Mutating a minibinder against Methanospirillum ThiJ

The target was the thiamine biosynthesis protein ThiJ from Methanospirillum, or possibly one domain of it: MRKMLVYIADKMADFEISLTCNLLGKYGWEIIPVAYENAIITASSGLQYVPRFTISEISQDSDIDGIIIPGGFHFEQREELTNLIQAYYHTGKLTAAICAGPQYLARAGLLENTHYTTTMTKESHKELFSGSGEFPFPEKTYIEKPVVRDGTVITAKGVAFIDFSIEILDYFKAFTDESEKREIALRYQPSTY

The starting design was this 63-residue minibinder: MRRRKPTEEEREEFRELARAFEQMARDHEENGEPSEEELRRARDEFEDAFMDLFYDEFIFGLN

Folding the sequences together gives this model.
């Protein structure tokens, strides 16, 4: 069975990753929620999640396809998360992040030479850190699109959580063809017009 | 719950909270006080305040 890590933290915007997890599960992945501590996580929705492992417990030799990082209102980046992101990037595993989640990729050094997008702006960062912290996102590689895939890195705006899920499944070639991909994508975006 | 933009007073109060948290984090790094547990509690309060004030601006870009 294929395995995918999902980083979970208090105040995460769980809607941003819920479809991705559901579709990966349908296509045969085991979803493995990981957190810094072995404790209950309360998302911004109020829903509670239980980590399967702490990040420190994850062996870099594990047969895991990558890590998915939600956005929301969590900003603590411990060294074990940075090390895991870097190890996965350097061994060709998926590192995917949505909304403010790409900040963890930026601080891990992935985005200097990898195109990306994010919901976070200089303005929102200034509000959060009172202008004292360095804005972690390099300007040269930023792309203003809903979803950006560059090599083994997939990033998205928070509101593009459907396209984010489709891009991740497409990355793994989980769809049999473009017709299935289009059918699944449209299933979650019913015609509004 | 009501969806409204923070007032300038609320923004300034948040900035004071953010500065205080940043100073607590520096003090912990340099000399171990406040304790790790106290710092985590302060981080949680800071993150809650940001979420309460800036949800729409931060998640959806509604300004």
């Amino acid at each position: 069975m294929r395995k995918m890590l999902v980083y979970i933290a208090d105040k995460m915007a769980d809607f941003e990753i819920s479809l991705t997890c559901n579709l990966l599960g349908k296509y045969g992945w085991e979803i493995i929620p990981v957190a810094y501590e072995n404790a209950i996580i309360t998302a911004s929705s109020g829903l509670q999640y239980v980590p399967r492992f702490t990040i420190s417990e994850i062996s870099q030799d594990s047969d895991i396809d990558g890590i998915i990082i939600p956005g929301g209102f969590h900003f603590e980046q411990r060294e074990e998360l940075t090390n895991l992101i870097q190890a996965y990037y350097h061994t060709g595993k998926l590192t995917a992040a949505i909304c403010a989640g790409p900040q963890y990729l930026a601080r891990a050094g992935l985005l200097e030479n990898t195109h990306y997008t994010t919901t976070m702006t200089k303005e929102s960062h200034k509000e959060l850190f009172s202008g004292s912290g360095e804005f972690p996102f390099p300007e040269k590689t930023y792309i203003e699109k809903p979803v950006v895939r560059d090599g083994t890195v997939i990033t998205a705006k928070g509101v593009a959580f459907i396209d984010f899920s489709i891009e991740i499944l497409d990355y793994f070639k989980a769809f049999t063809d473009e017709s299935e991909k289009r059918e699944i994508a449209l299933r979650y975006q019913p015609s509004t017009y | 719950m009501r969806r409204r933009k923070p007032t300038e007073e609320e923004r300034e109060e948040f900035r004071e909270l953010a500065r205080a948290f940043e100073q607590m984090a520096r003090d912990h790094e340099e000399n171990g006080e406040p304790s790790e547990e106290e710092l985590r509690r302060a981080r949680d309060e800071f993150e809650d305040a940001f979420m309460d004030l800036f949800y729409d601006e931060f998640i959806f870009g509604l300004n």

The site on the target had a hydrophobic stretch made of F15, F73, F75, A100, M120, L128 and F129, with the charged residues K11, E76 and E127 and the serines S130 and S132 around it. The starting binder laid its second helix along this stretch, while its first helix made polar contacts with the target's E127, S130 and S132.

Every structure and binding effect here was computed, not measured. Each design was built on the best one so far, the incumbent, and compared with it.

Design 1. E22T, checked in silico, looked like a wash. The binder's E22, in helix 1, had hydrogen-bonded to the target's S132, and the shorter threonine only grazed it. The binder's F46 meanwhile picked up the target's F129. Either the hydrogen bond was worth little or the new contact offset it. The starting design remained the incumbent.

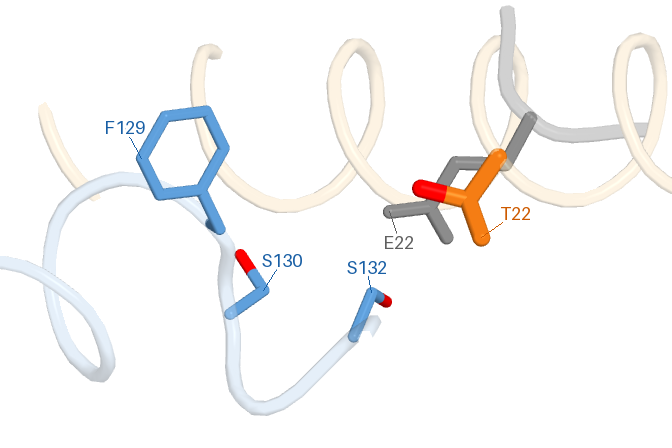
E22T beside the target's F129, S130 and S132, with the old side chain in gray, the new one in orange and target residues in blue. Only one of the repeated predictions is pictured each time, with dashes for its possible hydrogen bonds; the description keeps to bonds found in a majority of the models.

Design 2. With R43K and M51I applied, predicted binding was reduced. Both positions were in helix 2, where R43 had formed a salt bridge with the target's E76 and M51 had rested against the target's K11, S44 and F73. The variant could not be placed reliably, so its contacts were unknown. Lysine has less reach than arginine, and isoleucine is stiffer than methionine, but either mutation could have been responsible. Neither was kept.

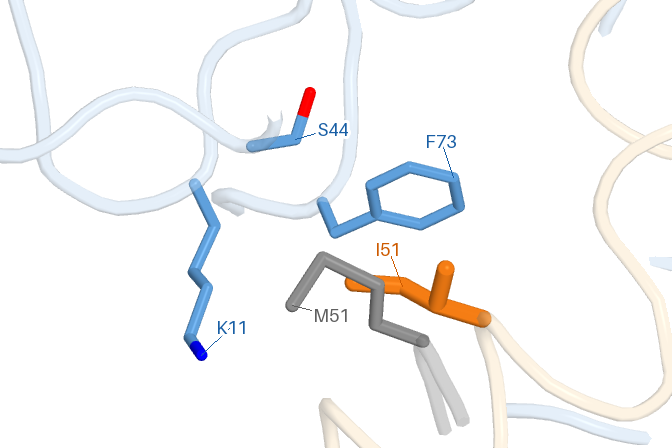
M51I with the target's K11, S44 and F73.

Design 3. By the model's reckoning, the M51Q variant bound about as well as the incumbent. Glutamine held on to the target's S44 and F73 but lost K11, and the binder's E47 gained contact with F73. A flexible side chain of similar length apparently served here even with a polar tip. M51 stayed.

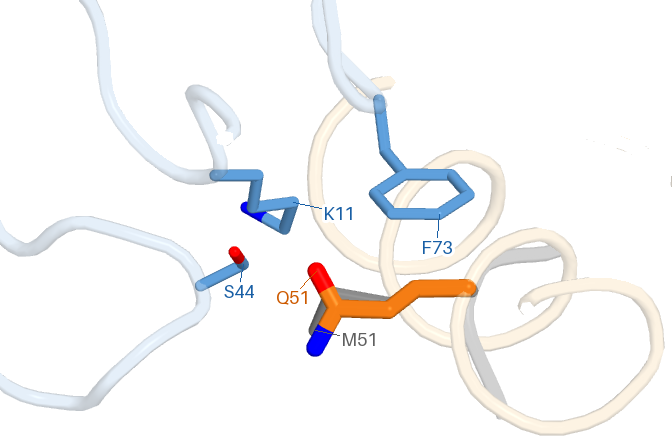
M51Q with the target's K11, S44 and F73.

Design 4. R11Q came out of the in silico check roughly even. The binder's R11, in helix 1, had been salt-bridged to the target's E127, whereas glutamine found no lasting partner. The binder's R15 and F54 also lost hold of E127. Giving all that up so cheaply suggested that this glutamate contributed little, as is common for charge pairs exposed to water. The incumbent was unchanged.

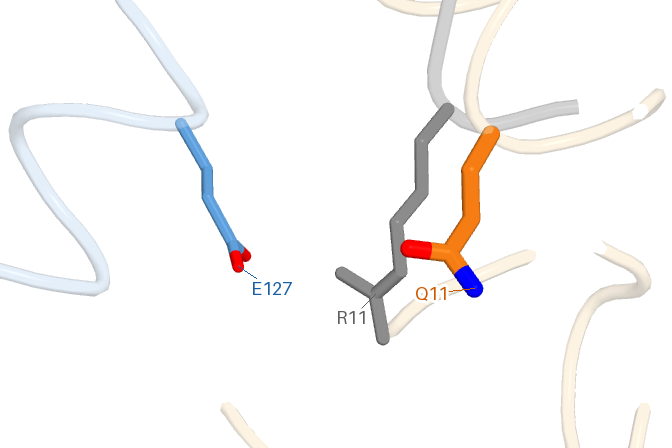
R11Q and the target's E127.

Design 5. With I59N in place, binding was predicted to fall sharply. I59, at the far end of helix 2, had nestled against the target's F15 and F73. No trustworthy arrangement of the complex emerged with asparagine. A plausible reading was that a polar amide, which is costly to strip of water, made a poor partner for those aromatic rings. The mutation was dropped.

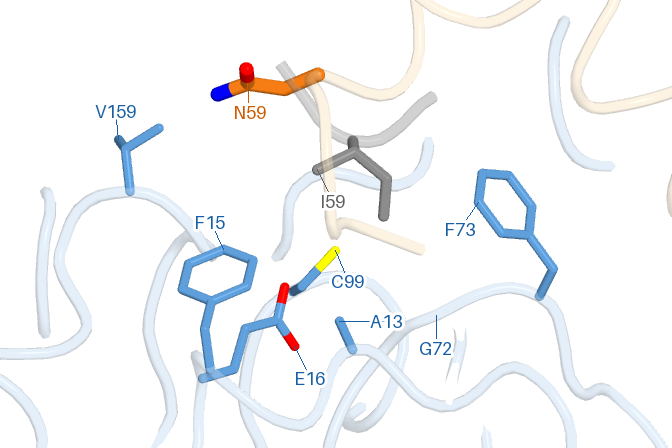
I59N among target residues including F15, G72, F73 and C99.

Design 6. The model rated the D48L and F54M variant on a par with the incumbent. In helix 2, L48 still leaned on the target's K11 but could not form the aspartate's salt bridge, and M54 touched the target's L128 where F54 had touched E127. The binder's R19 gained a hydrogen bond to the target's S130, and its E47 reached F73. Neither original side chain seemed essential, although opposing effects could have cancelled. Both mutations were left behind.

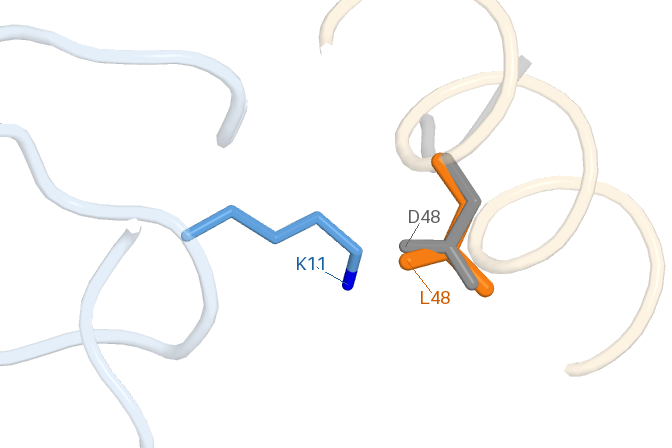
D48L and the target's K11.

Design 7. F58M, checked in silico, looked like an upgrade. F58, in helix 2, had sat among the target's F73, F75, A100, M120 and S124. Methionine kept F73, F75 and M120 but lost the others, and the binder's E47 lost its salt bridge to the target's K11. These losses did not explain the gain, though a flexible hydrophobic chain may have fitted the space with less strain than a rigid ring. This design became the incumbent.

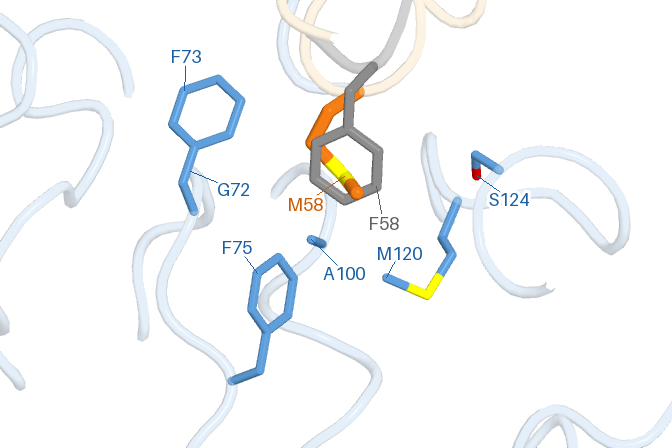
F58M with target residues including F73, F75, A100, M120 and S124.

Design 8. With I59F applied, the expected binding was greatly reduced. Isoleucine's fit against the target's F15 and F73 gave way to a complex that could not be modelled with any certainty. Since phenylalanine is also hydrophobic, size or shape probably mattered as well as polarity, with too little room for a ring. I59 was retained.

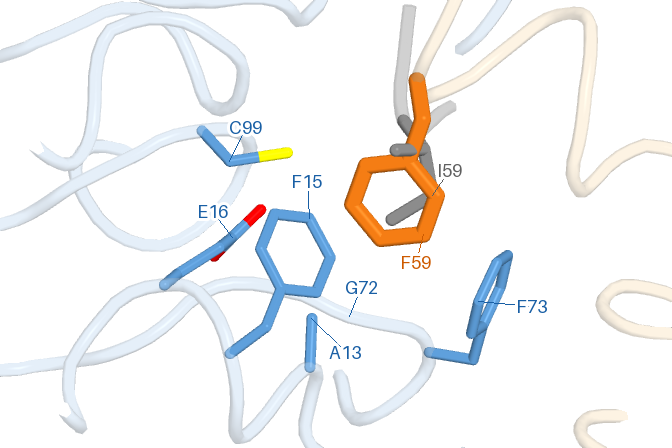
I59F among target residues including F15, G72, F73 and C99.

Design 9. By the model's reckoning, the E22H and F50Y variant was a stronger binder than the incumbent. In place of the glutamate's hydrogen bond to the target's S132, H22 bonded to the backbone of L128 and lay against F129 and S132. Y50, in helix 2, kept the phenylalanine's contacts with the target's F73, F75 and L128. The binder's M58 traded the target's M120 for A100, and its F14 lost L128. Histidine offers both a flat ring and a hydrogen-bonding group, which could suit this partly polar edge, but the credit could not be divided between the mutations. Both joined F58M in the new incumbent.

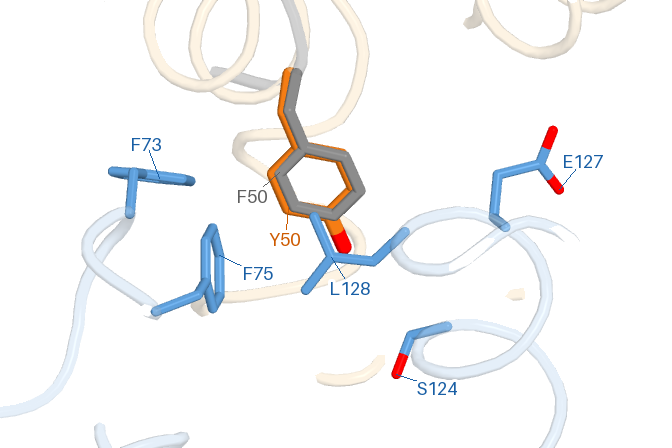
F50Y with the target's F73, F75, S124, E127 and L128.

Design 10. The in silico check of F46W pointed to an improvement. F46, in helix 2, had rested only on the target's L128. Tryptophan spanned F75, L128 and F129 and hydrogen-bonded to the L128 backbone. The binder's F14 regained L128, and its E47 recovered the salt bridge to the target's K11. The larger ring probably covered hydrophobic surface that phenylalanine had left open, with its NH supplying a donor that phenylalanine lacks. F46W was carried forward.

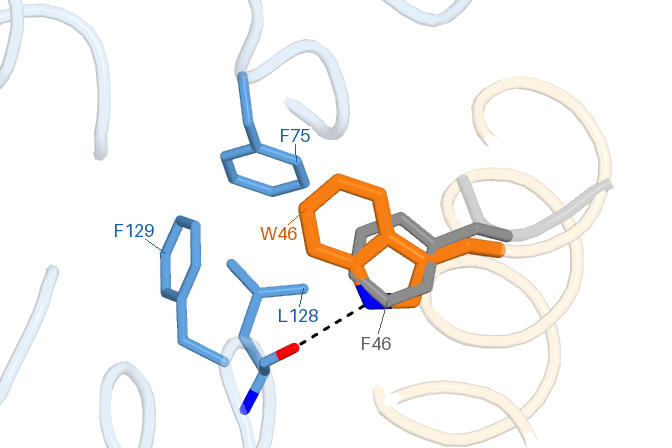
F46W with the target's F75, L128 and F129.

Design 11. With R11A applied, predicted binding was maintained. Alanine only brushed the target's E127, so the salt bridge was gone, and the binder's H22 lost its hydrogen bond to the target's L128 backbone. As with R11Q, the arginine appeared dispensable, and the histidine's bond did not look critical either. The incumbent stood.

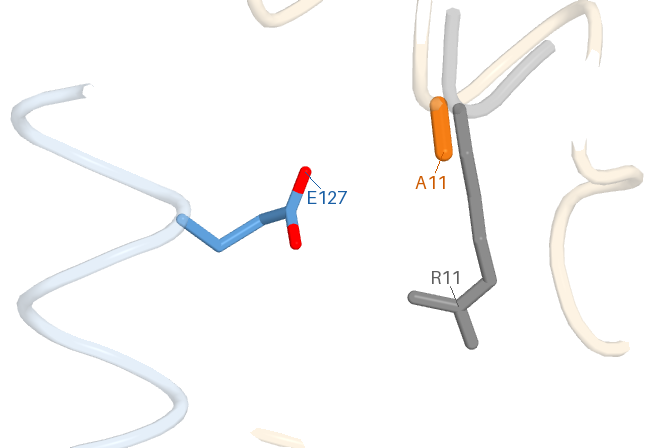
R11A and the target's E127.

Design 12. The model judged the D48E variant about as good a binder as the incumbent. Glutamate kept the negative charge yet lost the salt bridge to the target's K11, hardly reaching it at all. Together with design 6, this suggested that position 48 mattered little, perhaps because the binder's D44 and E47 also paired with that lysine. D48 stayed.

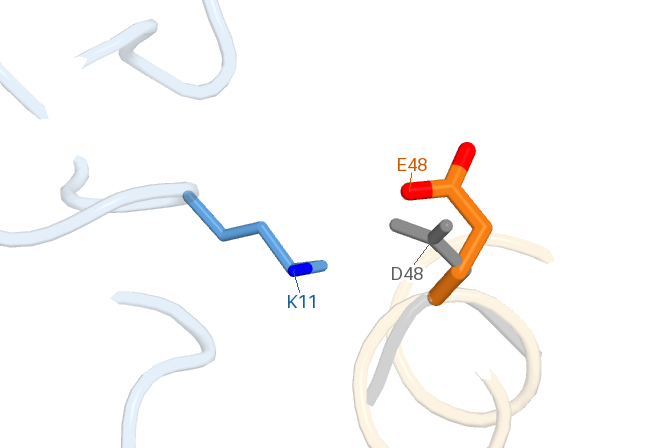
D48E and the target's K11.

Design 13. Y50E with F54W, checked in silico, looked like a major downgrade. E50 still lay against the target's F73, F75 and L128, and W54 against E127, just as their predecessors had. The binder's M58 gained the target's L128, while its F14 lost E127 and its H22 lost the backbone hydrogen bond. A carboxylate pressed into hydrophobic surroundings was the likeliest problem, although the bulkier W54 could have contributed. Both were discarded.

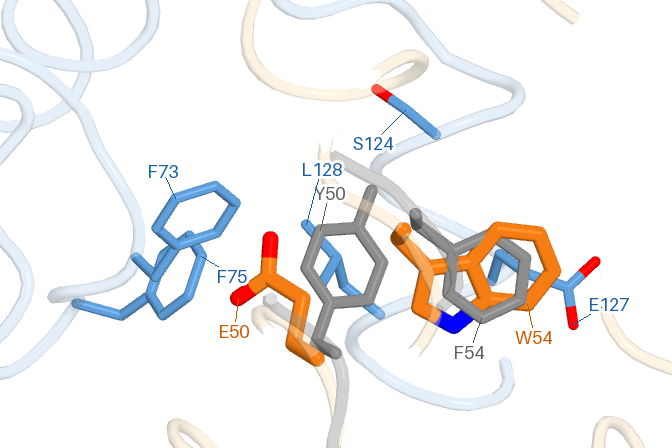
Y50E and F54W with the target's F73, F75, S124, E127 and L128.

Design 14. With Y50E and G61Q applied, computed binding was much weaker. Y50 had covered the target's F73, F75 and L128, and G61, in the loop after helix 2, had skimmed the target's T119 and T121. No dependable model of the new complex was obtained. Replacing glycine might have constrained the loop, but a second large drop with Y50E strengthened the suspicion against that charge, even without a test of it alone. Neither mutation was kept.

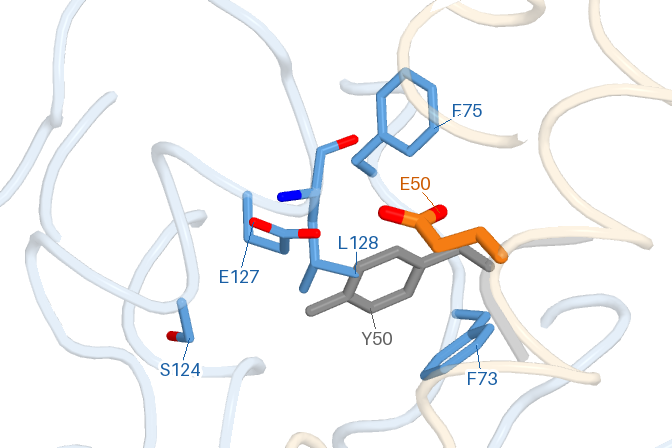
Y50E with the target's F73, F75, S124, E127 and L128.

Design 15. By the model's reckoning, the R43Y variant was a far weaker binder than the incumbent. Tyrosine still touched the target's E76 but could not form a salt bridge. The binder's R40 took up a bridge to E76, evidently without making up the difference, and its H22 lost the backbone hydrogen bond. Since the design containing R43K had also declined, the position may have needed arginine's particular reach and geometry along with its charge. R43 was retained.

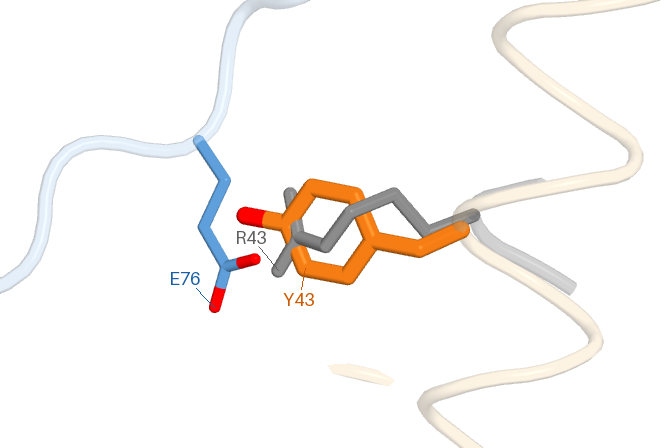
R43Y and the target's E76.

Design 16. M1E with I59V, checked in silico, looked like a downgrade. The binder's N-terminal residue made no persistent target contact as either methionine or glutamate. V59 still met the target's F15 and F73, but with one carbon fewer it may have filled the space less well. That made I59V the likelier cause, in line with the other substitutions there, though it was not isolated. The incumbent stayed.

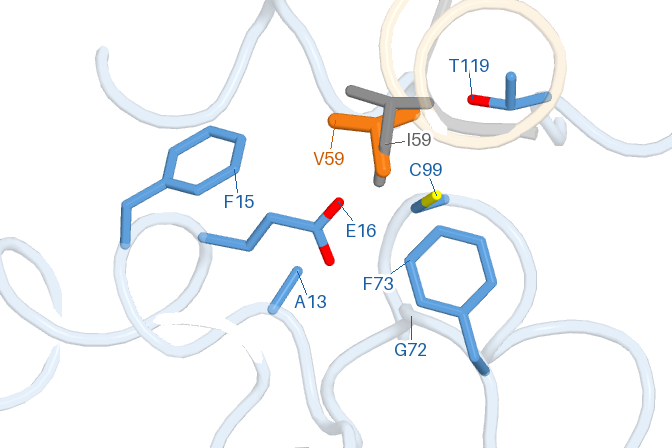
I59V among target residues including F15, G72, F73 and C99.

The best design overall was design 10, carrying E22H, F46W, F50Y and F58M. It was predicted to bind far better than the start, and its interface was modelled with confidence.

Its sequence was: MRRRKPTEEEREEFRELARAFHQMARDHEENGEPSEEELRRARDEWEDAYMDLFYDEMIFGLN

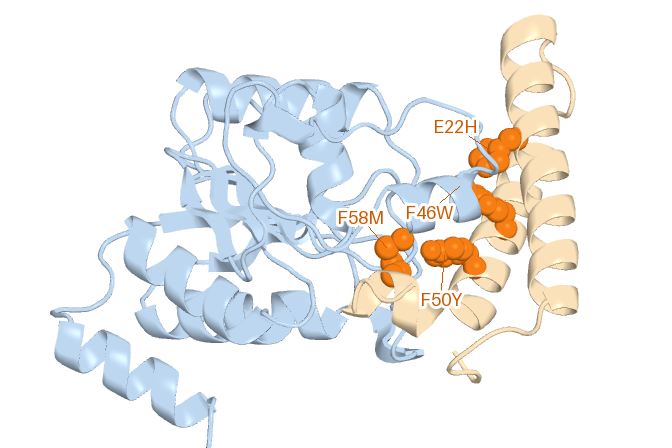
The whole final complex, with the target in pale blue, the binder in pale orange and the side chains that differ from the start as orange spheres.

The predictions favored a binder whose second helix fitted the target's hydrophobic stretch closely. That meant tryptophan at 46 across the target's F75, L128 and F129, an aromatic ring at 50, methionine over phenylalanine at 58, and isoleucine at 59 against the target's F15 and F73. At the edges they favored arginine at 43, facing the target's E76, and histidine at 22, though H22 was only ever introduced together with Y50. Binder positions 11 and 48 looked forgiving, position 51 accepted glutamine, and position 54 accepted methionine alongside D48L. The changes to avoid, by these predictions, were a polar, bulkier or probably even smaller side chain at 59, a negative charge at 50, and replacement of the arginine at 43.